Mutating a nanobody against a DUF1344 domain-containing protein from Stappiaceae

Target sequence: MNFIARMTALALSAMIATSAIAGESEGHIVNIDNENATISLSDGQTYLIPVDFYVDDLQPGMKVRVVFDEEGGQKVLADLQIEE

Starting nanobody: QVQLVESGGGSVQAGGSLRLSCAASGSTFSKYNMGWYRQAPGKQRELVAAISSSGRTDYADFVKGRFTISRDNAKNTVYLQMNSLKPEDTAVYYCKASRSVSPHYRDENGYWGQGTQVTVSS

Computed backbone of the complex, before any changes:
């Protein structure tokens, strides 16, 4: 698990700067849309990619684990970890 | 499954230079994003510099061009060249290896070294 995912579990106990991470998911990359800065996974969901992420290594077919926040019906990546 | 060993720390006078090395073993180094972090007494561990598997670099604002991160995939080693050192750079410096693509995400599932002390005297 990434530090943010572990920190959000610990941050729930801290109760001061609580912005709970909306979720985690796993899947294979189905599509990468550079124009809209999004990635679609085999879990059926589309995620926004923050501008500071290292996206050059991402390709369709890769197995990934994502951590995301949800805001206004939009899933924004907090982390993406390449598994294969 | 990845082991990291930092070296190159020590004591220097302000304005001096040090080169930190982080040797990796156990796994395919070239696929990892690497980073240097530091922790001073009483402070939280903070990112200093990161280098992706494809060679993209990112630096904390306080670095201001004084440090350079690099990697040598043939030697499974990442380096931090630290120039113009200041007393506020005094800290334990840690190397991290991760499959995360987020340079600022504090990934507890990454692999960490045991750290090397850097002390900068005025």
């Amino acid at each position: 698990m990434n530090f943010i995912a572990r920190m959000t579990a610990l941050a729930l106990s801290a109760m001061i700067a609580t912005s709970a991470i909306a979720g985690e998911s796993e899947g294979h990359i189905v599509n990468i849309d550079n124009e809209n800065a999004t990635i679609s996974l085999s879990d059926g969901q589309t995620y926004l990619i923050p501008v500071d992420f290292y996206v050059d290594d991402l390709q369709p077919g890769m197995k990934v684990r994502v951590v995301f926040d949800e805001e206004g019906g939009q899933k924004v990546l907090a982390d993406l970890q390449i598994e294969e | 499954q990845v082991q990291l060993v930092e070296s190159g720390g020590g004591s220097v006078q302000a304005g001096g230079s040090l080169r930190l090395s982080c040797a990796a073993s156990g796994s395919t180094f070239s696929k990892y994003n690497m980073g240097w972090y530091r922790q001073a007494p009483g402070k939280q561990r903070e990112l200093v510099a990161a280098i992706s598997s494809s060679g993209r670099t990112d630096y904390a604002d306080f670095v201001k061009g004084r440090f350079t991160i690099s990697r040598d995939n043939a030697k499974n080693t990442v380096y931090l060249q630290m120039n113009s050192l200041k007393p506020e750079d005094t800290a334990v410096y840690y190397c991290k290896a991760s499959r995360s693509v987020s340079p600022h995400y504090r990934d507890e599932n990454g692999y960490w070294g045991q750290g090397t002390q850097v002390t900068v005297s005025s």

The site on this DUF1344 protein combines a loop (D52 to Y54), a helical turn (D56, D57) and a strand (A78 to I82). At the start, the binder's CDR3 runs along that strand, while its N33 and S52 rest against target Y54. Residues are numbered sequentially along each chain, not by an antibody scheme.

All structures and effects here are computed predictions; binding has not been measured. Each design mutates the binder and is compared with the baseline, the best design so far.

1. Q: What happens to predicted binding in the R99W design? A: It goes down. In CDR3, R99 lies against target Q81 and I82 and pairs its backbone with I82. With tryptophan, the binder cannot be placed reliably, perhaps because the rigid ring fits poorly beside the strand.

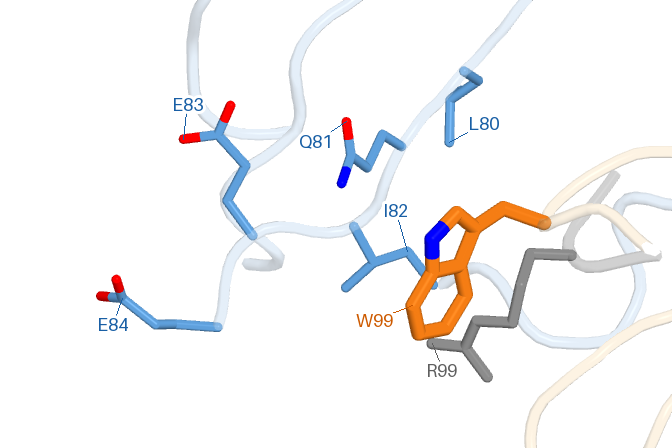
R99W near target L80 to E84, with the old side chain gray, the new one orange and target residues blue. Only one of the repeated predictions is pictured each time, with dashes for its possible hydrogen bonds; the discussion ignores those that don't recur across predictions.

2. Q: Hypothetically, would S102N make this binder worse or better at binding? A: Better, by prediction. This CDR3 residue keeps touching target F53, now also touches D79, and gains hydrogen bonds to the A78 backbone and, through its own backbone, to D79. Asparagine's longer polar reach may outweigh binder P103 losing contact with target D52. S102N joins the baseline.

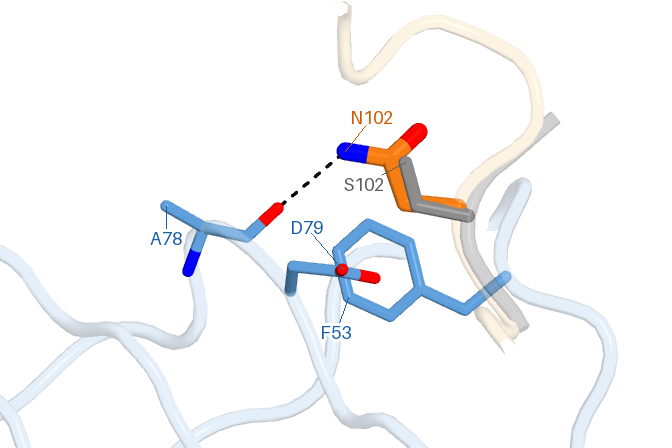
S102N beside target F53, A78 and D79.

3. Q: Is modelled binding lower or higher after V101A? A: Neither; essentially the same. Alanine gives up this CDR3 position's packing against target F53 and Y54, but still touches L80 and pairs with the Y54 and L80 backbones. That pairing may matter more than side-chain bulk. Valine stays.

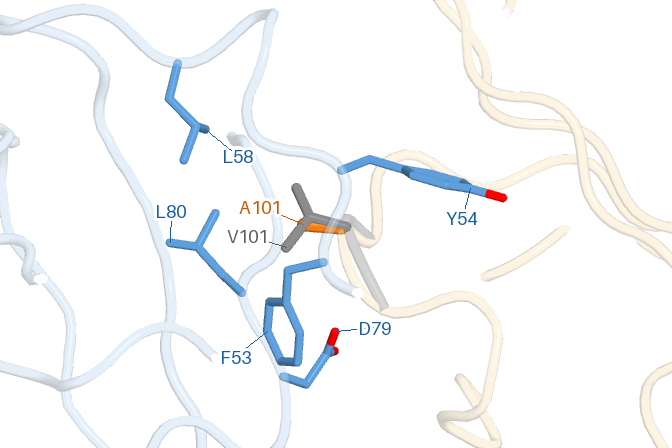
V101A among target F53, Y54, L58, D79 and L80.

4. Q: What is expected to happen to binding with N109D? A: It likely stays put. Neither residue makes lasting target contact from this CDR3 position, so the added charge may have little to act on. The baseline is unchanged.

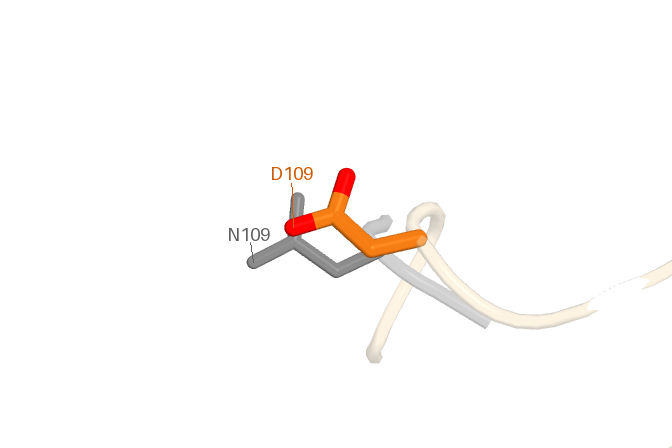
N109D, with no target residue near enough to draw.

5. Q: Would S100R make predicted binding worse or better? A: Far worse. Serine in CDR3 hydrogen-bonds to target D79, whereas arginine leaves no dependable model of the complex. Although its charge complements aspartate, arginine is probably too long for a spot so close to the strand.

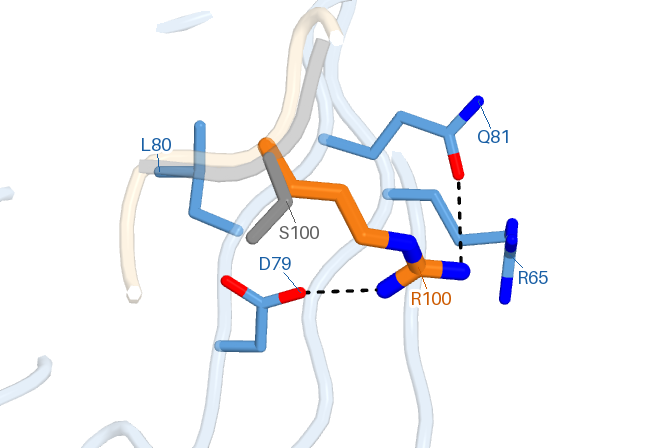
S100R near target R65, D79, L80 and Q81.

6. Q: Is computed binding lower or higher after R56K? A: Essentially the same. In CDR2, either residue leans on target Y54, suggesting that both long, positive side chains serve equally well against the ring. Arginine stays.

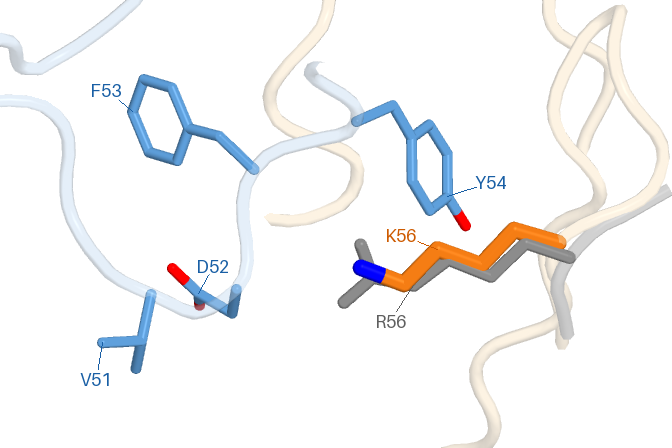
R56K beside target V51 to Y54.

7. Q: What happens to modelled binding in the S52W design? A: It drops. The small CDR2 serine sits against target Y54, and with tryptophan the binder's placement becomes uncertain. There may be no room for a large ring where several binder residues already surround that tyrosine.

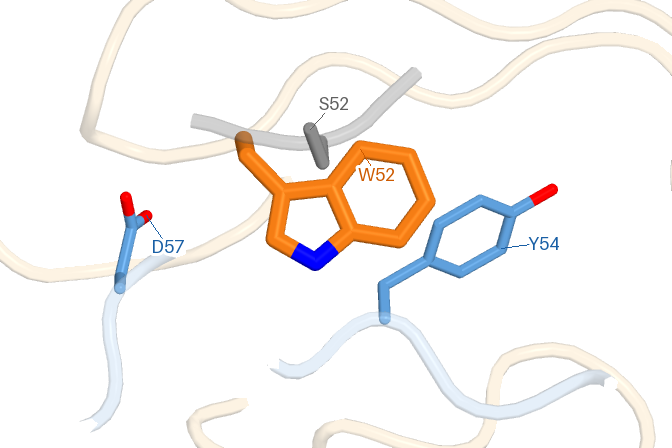
S52W near target Y54 and D57.

8. Q: Would Y105W be expected to make binding worse or better? A: Worse. Either CDR3 ring covers target A78 and D79, and tryptophan adds a hydrogen bond to D79. However, binder N102 loses its backbone hydrogen bond to that aspartate, and binder A50 leaves target Y54. The larger ring may disturb more than it adds.

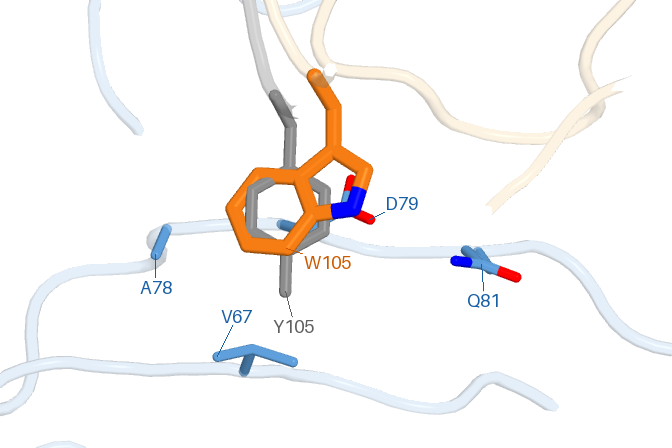
Y105W near target V67, A78, D79 and Q81.

9. Q: Is predicted binding lower or higher after P103I? A: Neither; it is about level. Both nonpolar side chains meet target Y54, so proline's rigid ring seems dispensable at this point in CDR3. A new contact between binder N109 and target Q81 brings no evident benefit, and proline stays.

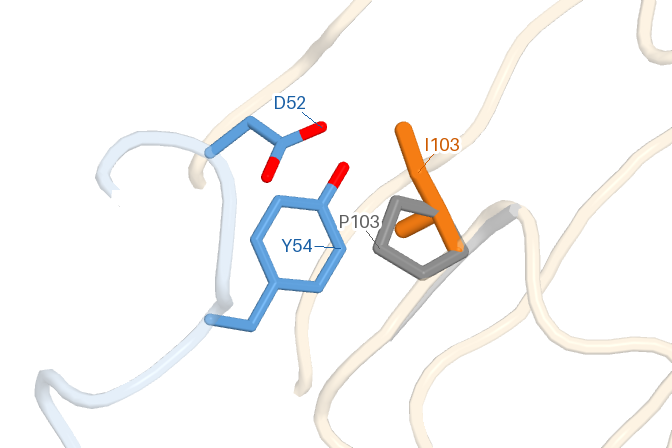
P103I beside target D52 and Y54.

10. Q: What does D58G do to computed binding? A: It lowers it. Aspartate in CDR2 rests against target Y54, which glycine only grazes. The lost side-chain surface is a plausible cause, and a more flexible backbone may add to the cost.

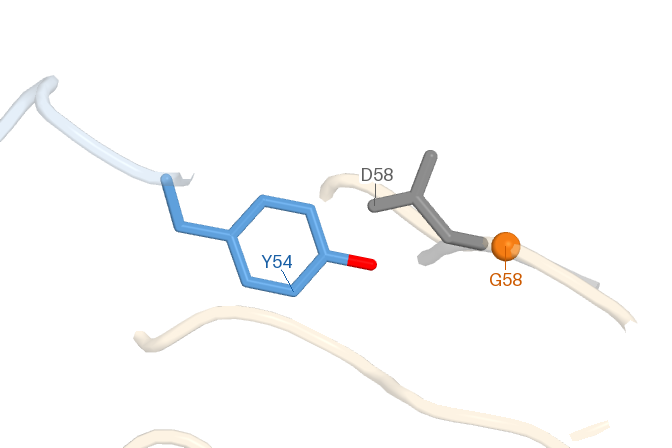
D58G beside target Y54.

11. Q: Hypothetically, would R106I make binding worse or better? A: Far better, in the prediction. Neither residue holds a contact with the target from this CDR3 position. Elsewhere, binder V101 gains a backbone hydrogen bond to target D79, and binder N109 meets target Q81. The loop may settle more favorably, but the contacts do not explain so large a gain. R106I joins the baseline.

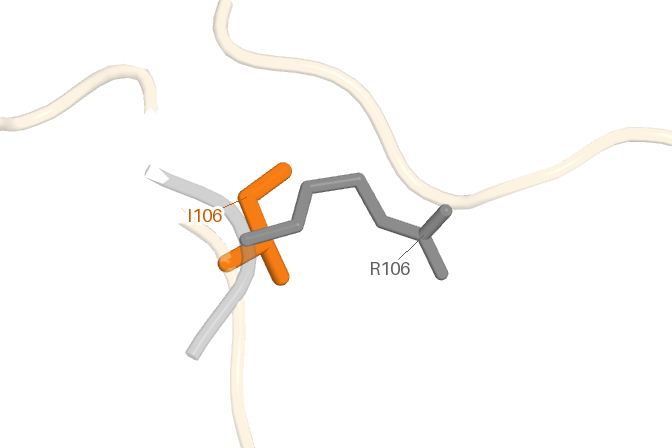
R106I, with no target residue close enough to show.

12. Q: Is expected binding lower or higher after D58P? A: Higher. In the current baseline, binder D58 only brushes target Y54, while proline sits against it. Its rigid, nonpolar ring plausibly suits the tyrosine and steadies CDR2. Among other shifts, binder V101 reaches target I82, and binder S54 switches its hydrogen bond from target D56 to D57. D58P is carried forward.

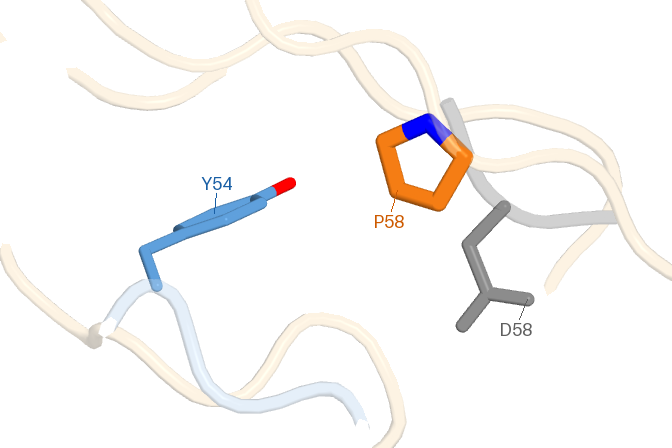
D58P beside target Y54.

13. Q: What happens to predicted binding in the A50W design? A: It stays about the same. Alanine in CDR2 scarcely reaches target Y54. Tryptophan does, but binder N33 and S52 lose their contact with that ring, so the added bulk seems merely to trade one contact for another. Alanine stays.

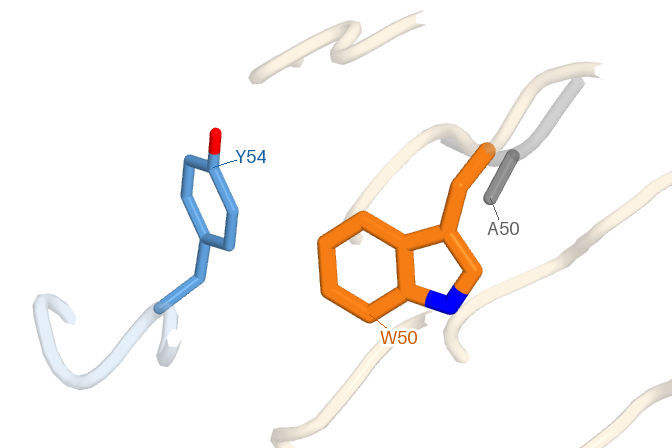
A50W beside target Y54.

14. Q: Would V101R make modelled binding worse or better? A: Worse. Arginine keeps the backbone pairing with target Y54 and L80 and forms a salt bridge with D57, but loses contact with F53. Binder R99 also loses its packing and backbone pairing with target I82. Since alanine is tolerated here, the trouble is probably a long, charged residue unsettling a largely nonpolar patch.

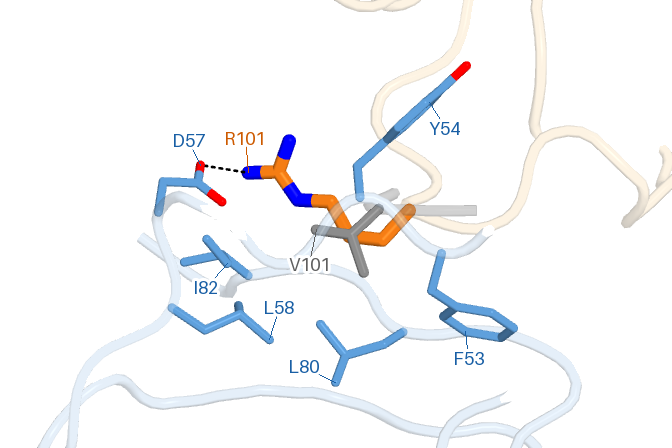
V101R among target F53, Y54, D57, L58, L80 and I82.

15. Q: Is computed binding lower or higher after R99G? A: Lower. Glycine preserves the backbone hydrogen bond with target I82 but has no side chain to lay against it. Binder Y105 newly touches target V67, apparently without compensating. Taken with R99W, this suggests that the position benefits from a long, flexible side chain.

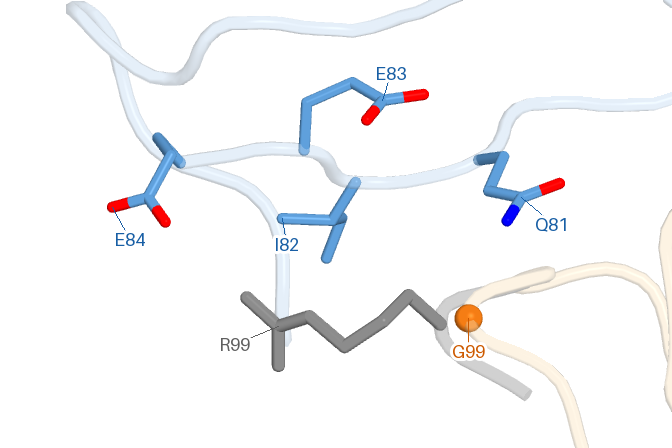
R99G near target Q81 to E84.

16. Q: What is expected to happen to binding with K31I? A: It likely stays put. Lysine in CDR1 only skims target E84, and isoleucine has no lasting contact. The opposite charges probably contribute little at this edge of the site. Lysine stays.

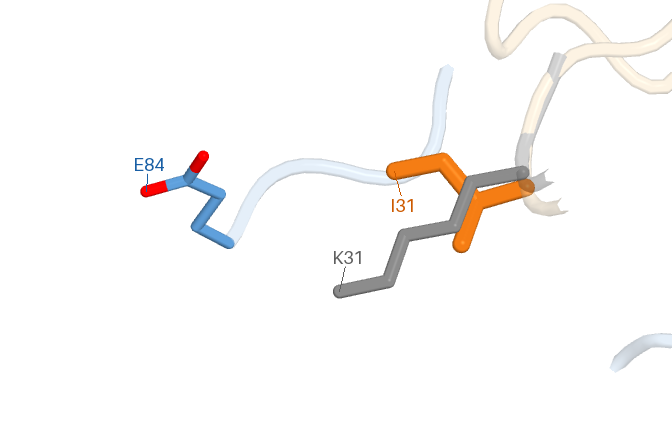
K31I near target E84.

17. Q: Would S54G make predicted binding worse or better? A: Neither better nor worse. Glycine removes the CDR2 serine's hydrogen bond to target D57. That bond comes and goes in other designs and may be worth little, since water can satisfy the same groups. Serine stays.

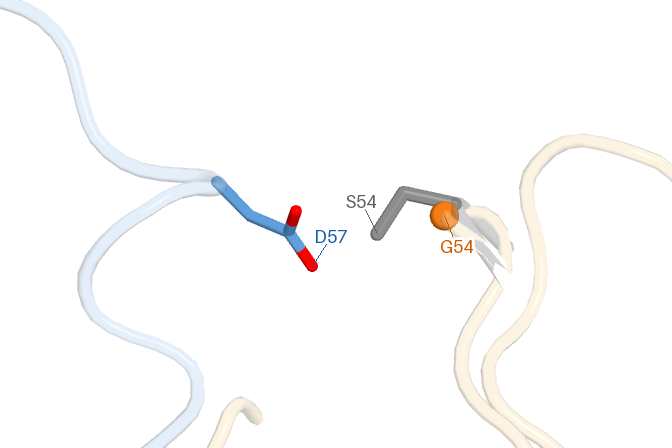
S54G near target D57.

The best design overall carries S102N, R106I and D58P. It is predicted to bind far better than the starting nanobody, and its interface is modelled with confidence.

Final nanobody: QVQLVESGGGSVQAGGSLRLSCAASGSTFSKYNMGWYRQAPGKQRELVAAISSSGRTPYADFVKGRFTISRDNAKNTVYLQMNSLKPEDTAVYYCKASRSVNPHYIDENGYWGQGTQVTVSS

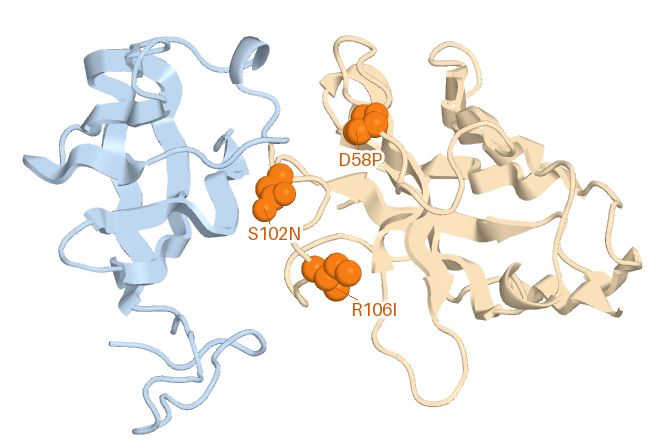
The whole final complex, with the target pale blue, the binder pale orange and the side chains from D58P, S102N and R106I as orange spheres.

The predictions favor a CDR3 that pairs backbone to backbone with the target, through binder R99 with target I82 and binder V101 with target Y54 and L80. Along this stretch, they favor a long, flexible side chain at 99, a small polar one at 100, a compact nonpolar one at 101, and asparagine at 102 to reach the target's A78 backbone. Binder position 105 does better with tyrosine than tryptophan, and 106 does far better with isoleucine than arginine, apparently by an indirect route.

The other anchor is target Y54, surrounded by binder N33, S52, R56, P58 and P103. Here the predictions favor a small residue at 52 and proline at 58, while accepting lysine at 56 and isoleucine at 103. They argue against tryptophan at 52, 99 or 105, arginine at 100 or 101, and glycine at 58 or 99. A new hydrogen bond or salt bridge is not enough for a predicted gain, so check what the neighboring residues lose when it forms.